User: The target is bacterial thioredoxin: MTVHFNKEGFEKALATGQPVLVDFWAGWCGPCKMLAPTIEAIGEQYEGKAIVGKLDVDEEQELAIRYGVMSIPTVIFFKDGAEVERKVGVMPVQVYTDVLDKLG

The starting minibinder is: GLSKKEKEKAIELLLKGAGEDNDVEAYEEFKRIVKEKMTEEDMKELIELFKEKYKEKLHPKKYDFLVRVLEALLEKIKQ

The predicted pose of the binder on its target:
């Protein structure tokens, strides 16, 4: 349902110009696990409207540093290849879908 | 410079903000302290204090992540 980004997949997603939601997470992160079902549901709801994916900060260390991710989970939203918004910490699903609706 | 006690407080904020408490306010306060109050030397000393105190106390990958965060912040201070 959601995309599991590596660097190449992340860069290809941004290159489409479509809205992209990226959940920066790690396996040791309890709150990240709490957020995961919400991200999966958003991926299903927005299929064909946005690219929704997850990025493991232990696997993609360079990207986490590039975007200044210092706390996880952090969800970053992109449009036309550029960061347009970020949400730090676990938020209600409507916070994320409101952002995607504005981008679409 | 920041005192040792102030550096220990900053580390506590980092741990709350990056970790199990999902404490966004602690995360923002930590960022503010680094940006507004820390010198290059303060940050080097904070990193060494963090490593000394937490290397054996945290999940190894969480420890590594936080070291990477701190080292990235040190590089920003240097510029």
């Amino acid at each position: 349902m959601t995309v599991h980004f590596n660097k190449e997949g992340f860069e290809k997603a941004l290159a489409t110009g479509q809205p992209v939601l990226v959940d920066f997470w790690a396996g040791w992160c309890g709150p990240c696990k709490m957020l995961a079902p919400t991200i999966e549901a958003i991926g299903e709801q927005y299929e064909g409207k946005a690219i929704v994916g997850k990025l493991d900060v232990d696997e993609e260390q360079e990207l986490a540093i590039r975007y200044g991710v210092m706390s996880i989970p952090t969800v970053i939203f992109f449009k036309d290849g550029a960061e347009v918004e970020r949400k730090v910490g676990v938020m209600p699903v409507q916070v994320y879908t409101d952002v995607l609706d504005k981008l679409g | 410079g920041l005192s040792k006690k102030e550096k220990e407080k900053a580390i506590e904020l980092l741990l709350k903000g990056a970790g199990e408490d999902n404490d966004v306010e602690a995360y923002e306060e930590f960022k503010r302290i680094v940006k507004e109050k820390m010198t290059e030397e303060d940050m080097k000393e904070l990193i060494e204090l963090f490593k000394e105190k937490y290397k054996e106390k945290l999940h190894p990958k969480k420890y590594d992540f936080l070291v990477r965060v701190l080292e990235a912040l040190l590089e920003k201070i240097k510029q």

Reply: All structures and binding effects here are computed predictions, plausible but unmeasured.

User: What does Y27F/F65Y/L73F do to the binder? All three original residues touch target M70, with Y27 also reaching target S71 and V88, and F65 target W28 and V57.

Reply: This design ranks worse than the start, which remains the running best. Binder F27 and F73 touch only target M70. Binder Y65 leaves that methionine for target Q61, A64 and I65 and hydrogen-bonds to the target's V69 backbone. Nearby, binder R68 loses its bonds to target V57 and D58, which may outweigh the gains.

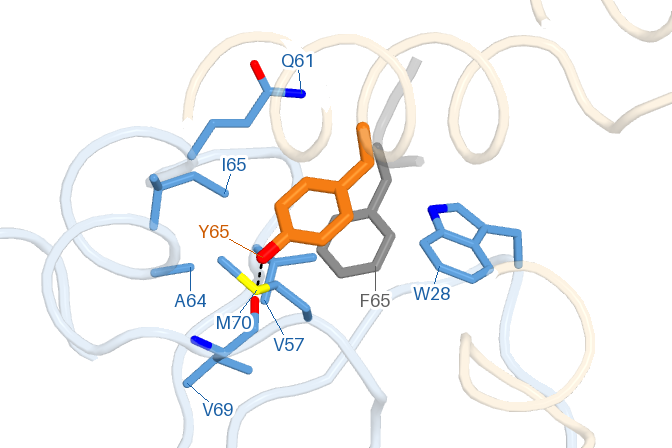
F65Y, with the old side chain gray, the new one orange, and target residues including W28, V69 and M70 blue. Dashes in these pictures mark polar contacts in a single prediction; some don't hold up in repeat predictions, and the text doesn't count them.

User: And A18S/H59R/R68M? In the binder's loops, A18 grazes target W28 and M70 through I72, and H59 rests on W28. In helix 4, R68 forms a salt bridge with target D58, bonds to the V57 backbone and touches Q61.

Reply: It is expected to be a much weaker binder. S18 still only grazes the target, R59 bonds to the target's W28 backbone, and M68 lies against target Q61 and I65. Methionine cannot replace arginine's polar bonds, a plausible cost, though not one isolated here.

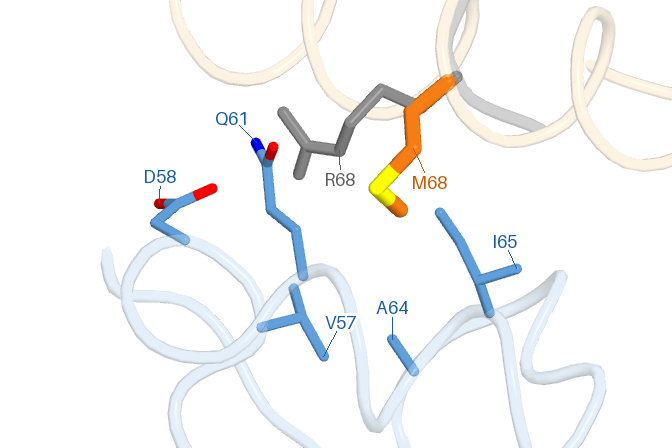
R68M beside target V57, D58, Q61 and I65.

User: What about V24Q/K62F/F65I? Binder V24 skims target V88 and G89, K62 leans on target W28, and F65 covers target W28, V57 and M70.

Reply: By the model, this is far less likely to bind. No reliable placement on the target emerges, so there are no new contacts to interpret. Losing the aromatic ring at binder position 65 is one possible cause.

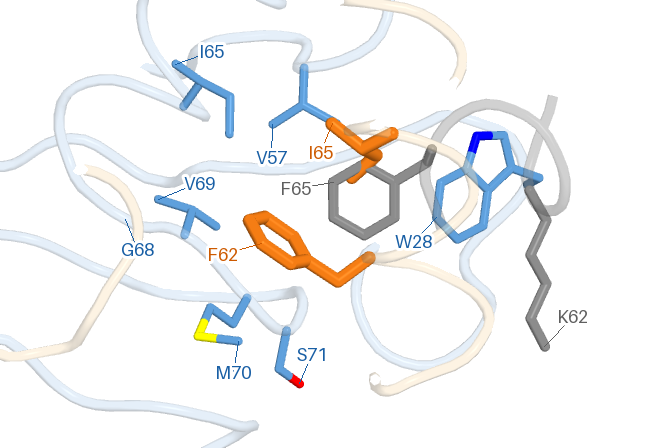
F65I and K62F with target W28, V57 and M70.

User: How does N22Q/Y27F/K31R fare? Binder N22 hydrogen-bonds to the target's V90 backbone. In helix 2, Y27 touches target M70, S71 and V88, and K31 touches M70.

Reply: It ranks about the same, so the start stays. Binder Q22 sits against target P31 and G89, F27 and R31 touch target M70, and binder E20 gains a bond to the target's G30 backbone. Gains and losses may roughly cancel.

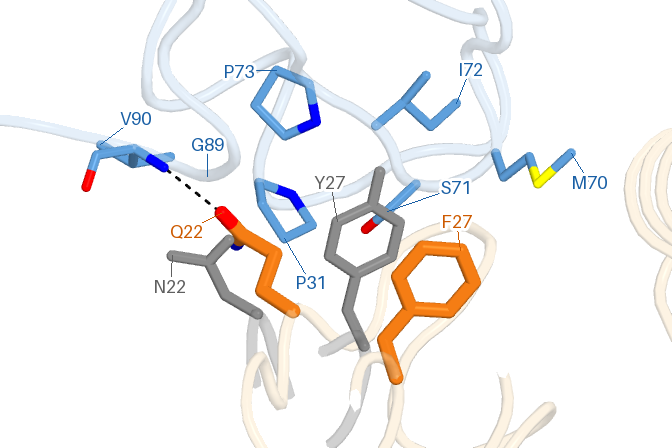
N22Q and Y27F near target P31, M70, G89 and V90.

User: What of A18S alone, where the binder's alanine only brushes target W28, M70, S71 and I72?

Reply: Predicted binding is essentially unchanged, and the mutation is not kept. Serine makes the same faint contacts, which suggests that H59R, R68M or both drove the earlier drop.

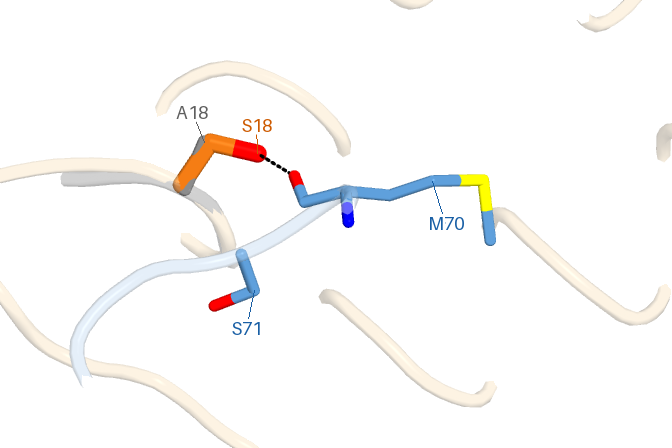
A18S beside target M70 and S71.

User: And A18V, at that same lightly touching loop position?

Reply: The model finds it about as likely to bind as the start, which remains the running best. Valine settles against target W28, but this extra nonpolar contact apparently adds little.

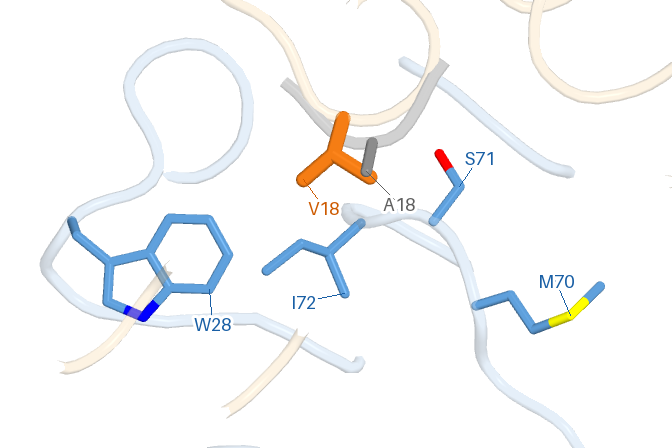
A18V with target W28, M70, S71 and I72.

User: What happens with E20D? This binder loop glutamate hardly reaches target P31.

Reply: The design ranks better and becomes the running best. D20 nestles against target W28 and C29. The binder's D21 backbone and N22 now hydrogen-bond to target S71, and N22 also to the target's I72 backbone, while binder Y27 leaves target V88. Aspartate keeps the charge but is one carbon shorter, which probably lets the loop seat more closely.

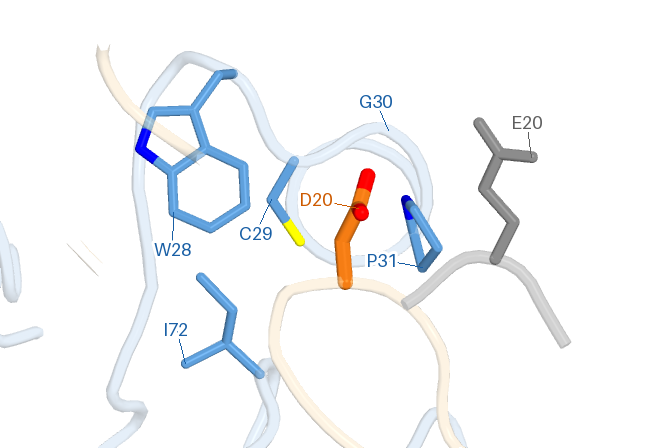
E20D near target W28, C29 and P31, with the old binder laid onto the new pose.

User: With D20 carried forward, what does A18F do? Binder A18 now rests on target M70.

Reply: A much weaker binder is expected. F18 touches target W28, M70, S71 and I72, but binder G19 loses its backbone bonds to target M70 and I72, and D20 leaves target W28. Serine and valine were tolerated in the starting design, so the larger ring may be prying the loop away.

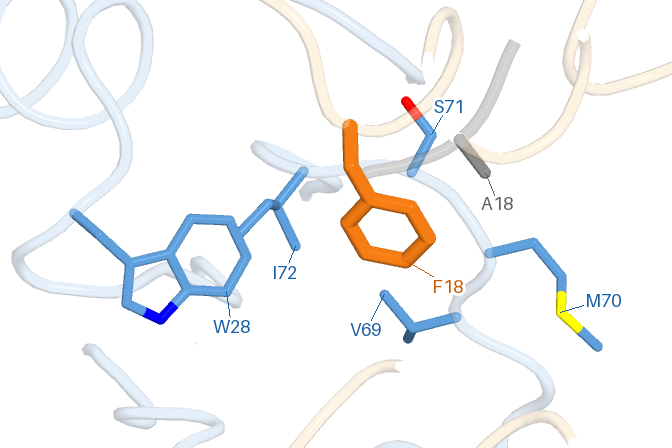
A18F among target W28, M70, S71 and I72.

User: And G19Y? The binder's glycine pairs backbone to backbone with target M70 and I72.

Reply: This ranks far worse than the running best. Y19 finds no lasting contact, and binder D21 loses its bond to target S71. Contacts shift farther off too, with binder F65 leaving target W28. The close backbone pairing probably depends on glycine's small size and flexibility.

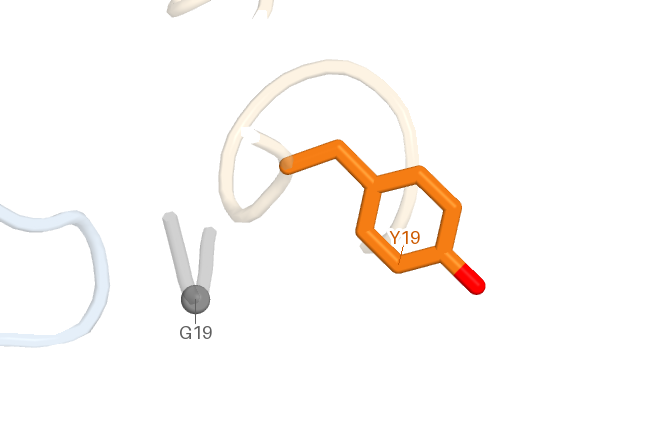
G19Y with the old binder laid onto the new pose and no target residue near enough to draw.

User: What about G19W/D20L/K62I? Besides that glycine pairing, binder D20 touches target W28 and C29, and K62 touches W28.

Reply: Binding is far less likely, by the model. Binder W19 and I62 lie on target W28, but L20 has no stable partner. The glycine pairing disappears, as do the bonds from binder D21 and N22. Binder A18 picks up backbone bonds to target S71 and I72, suggesting a loop shifted into a poorer fit.

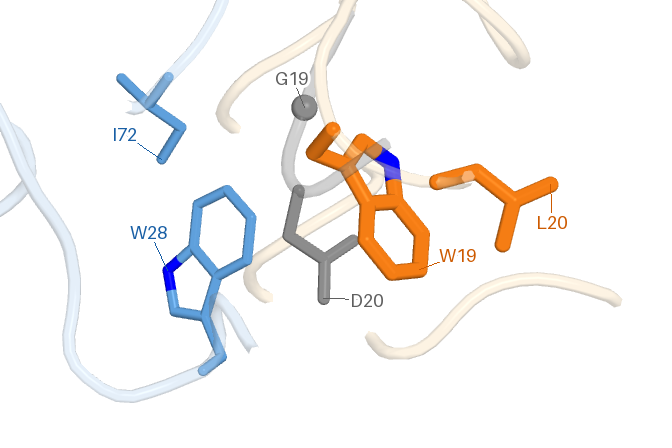
G19W and D20L near target W28 and I72, with the old binder laid onto the new pose.

User: How about N22S/Y27R/R68F? Binder N22 bonds to target S71 and I72 and touches G89, Y27 meets target M70 and S71, and R68 engages target V57, D58 and Q61.

Reply: The design ranks far worse. The model cannot settle on a bound arrangement, so contacts offer no explanation. Disrupting polar anchors in both the loop and helix 4 may be too much.

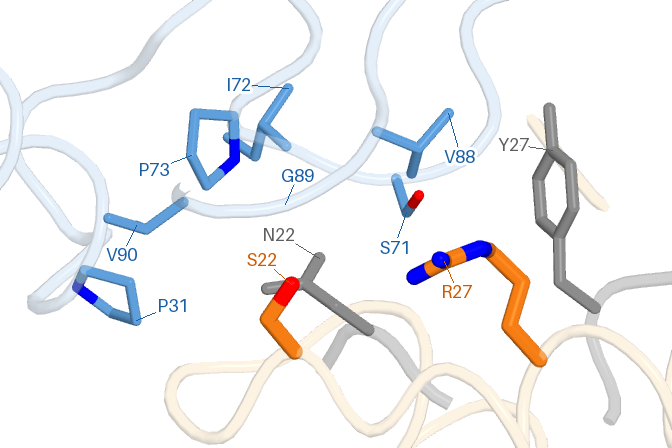
N22S and Y27R with target S71, I72, V88 and G89.

User: What does R68P do alone, given that arginine's bonds to target V57 and D58 and its contact with Q61?

Reply: It is expected to be a far weaker binder. Proline keeps only the Q61 contact, while binder D21 and H59 lose their hold on target S71 and W28, respectively. Proline also tends to distort helices, so the cost may reflect shape as well as the missing salt bridge.

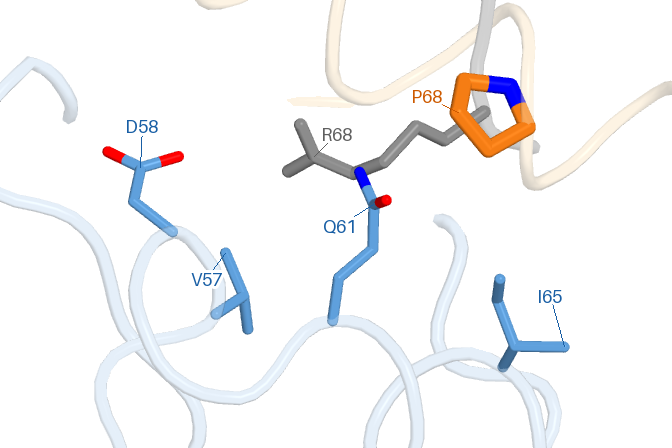
R68P beside target V57, D58 and Q61.

User: And D21H/R68Q/A72G? The binder's D21 backbone bonds to target S71, R68 to target V57 and D58, and A72 sits on target I65.

Reply: That ranks worse, leaving E20D as the running best. H21 preserves the backbone bond. Q68 touches target Q61 and I65 without arginine's bonds, and G72 makes no steady contact. Either loss on helix 4 could be responsible.

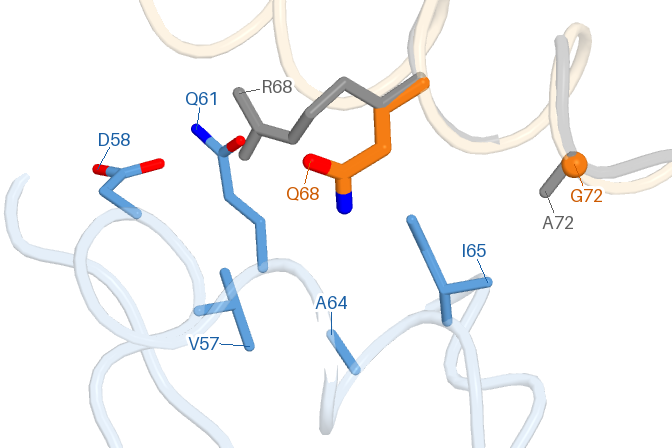
R68Q and A72G with target D58, Q61 and I65.

User: What about A18G/Y27K/H59D? Binder A18 touches target M70, Y27 target M70 and S71, and H59 target W28.

Reply: The model rates it more likely to bind, and it becomes the running best. Binder K27 lies along target M70 and hydrogen-bonds to S71, which suits lysine's nonpolar stem and polar tip. G18 and D59 only skim the target, and binder G17 and D21 lose their backbone bonds to S71. The lysine may help, but the contacts do not clearly explain the gain.

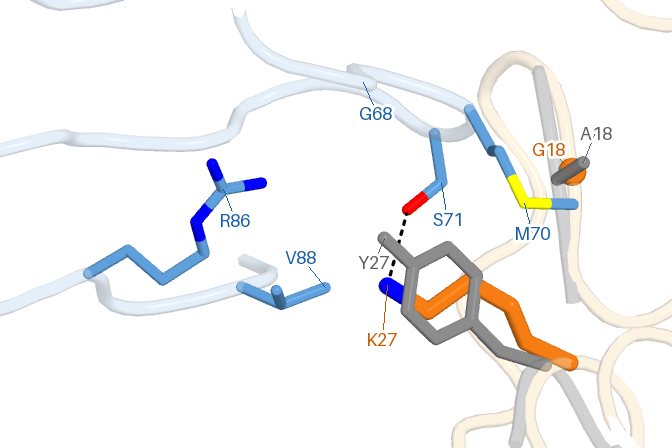
Y27K and A18G near target M70, S71 and V88.

User: From there, how does K31R/D59I/K62R fare? Binder K31 touches target M70, while D59 grazes target W28 and K62 rests on it.

Reply: It ranks far worse. R31 stays on M70, and I59 and R62 both contact W28. However, binder G19 loses its backbone pairing and D20 leaves W28. Crowding near the target's tryptophan might displace the loop, though no single mutation can be blamed.

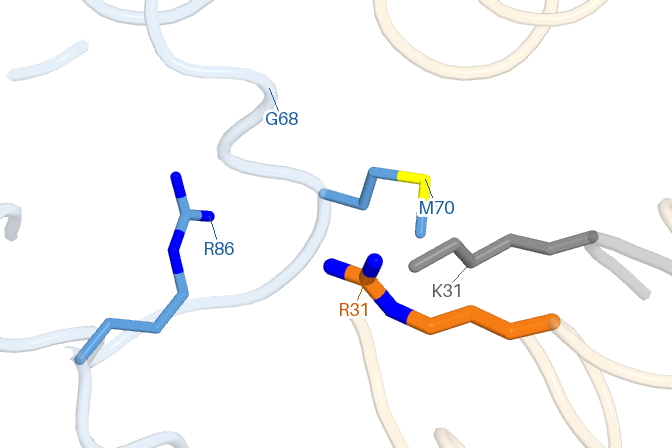
K31R with target G68, M70 and R86.

User: And K61F/F65Y/R68A? Binder K61 touches target W28, F65 covers target W28, V57 and M70, and R68 bonds to target V57 and D58.

Reply: A much weaker binder is predicted. Binder F61 meets target D58, and Y65 again trades target M70 for Q61, A64, I65 and a bond to the target's V69 backbone. Binder A68 touches only target Q61. The target's acidic D58 thus has a nonpolar ring nearby and no arginine partner, probably a poor exchange.

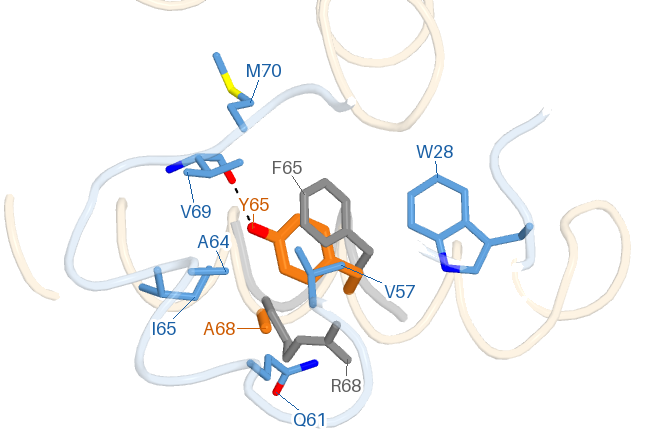
F65Y and R68A among target W28, V57, Q61 and V69.

User: What does K27L/L66M/V69Q do? Binder K27 touches target M70 and bonds to S71. The binder's L66 brushes that methionine, and its V69 rests on it.

Reply: This is expected to be a stronger binder and becomes the running best. L27 stays on target M70, while M66 has no stable target contact. Binder Q69 touches target I65 and M70 and hydrogen-bonds to the target's V69 backbone. Binder G17 and D21 regain their bonds to target S71, and D20 adds target P31, though binder F30 leaves M70. Glutamine's added bond and a better seated loop may both contribute, but the mutations are not tested separately.

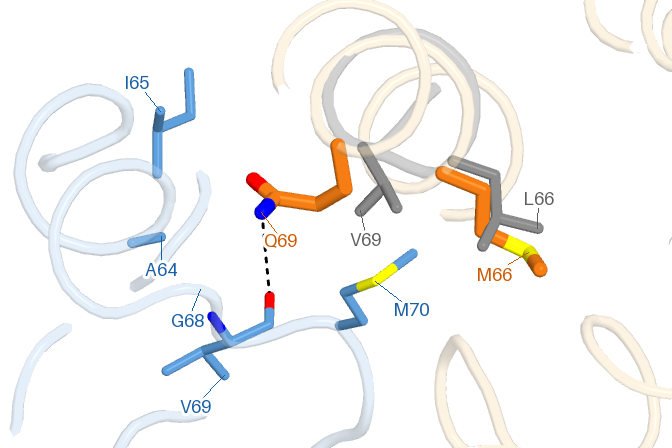
V69Q and L66M beside target I65, V69 and M70.

User: Which design is best overall, and what does this target want?

Reply: The best carries A18G/E20D/Y27L/H59D/L66M/V69Q and ranks far better than the start, with a confidently predicted interface: GLSKKEKEKAIELLLKGGGDDNDVEALEEFKRIVKEKMTEEDMKELIELFKEKYKEKLDPKKYDFMVRQLEALLEKIKQ

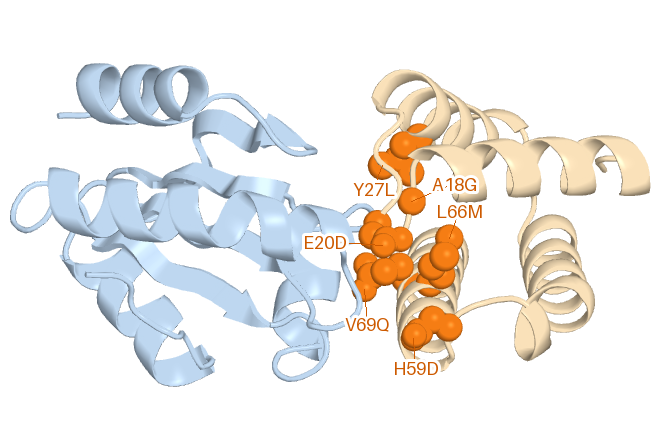
The whole final complex, with the target pale blue, the binder pale orange, and side chains that differ from the start as orange spheres.

The predictions favor a compact binder loop lying close against target M70 through I72. Binder G19 supplies the backbone pairing, supported by hydrogen bonds from G17, D21 and N22. The short aspartate at position 20, against target W28, C29 and P31, is the only gain traced to a single mutation.

On helix 4, they favor binder F65 across target W28, V57 and M70, and R68 paired with target D58, with binder K61 and K62 resting on W28. Binder L27, Q69, A72 and L73 cover the target's nonpolar I65 and M70, the glutamine adding a hydrogen bond. Binder position 27 appears flexible, accepting tyrosine, lysine or leucine.

They disfavor a large ring at binder position 18, bulk at 19, and loss of the arginine at 68. Designs replacing binder F65 also rank worse, though always with other mutations present. Above all, avoid adding side-chain contact at the expense of the loop's backbone hydrogen bonds.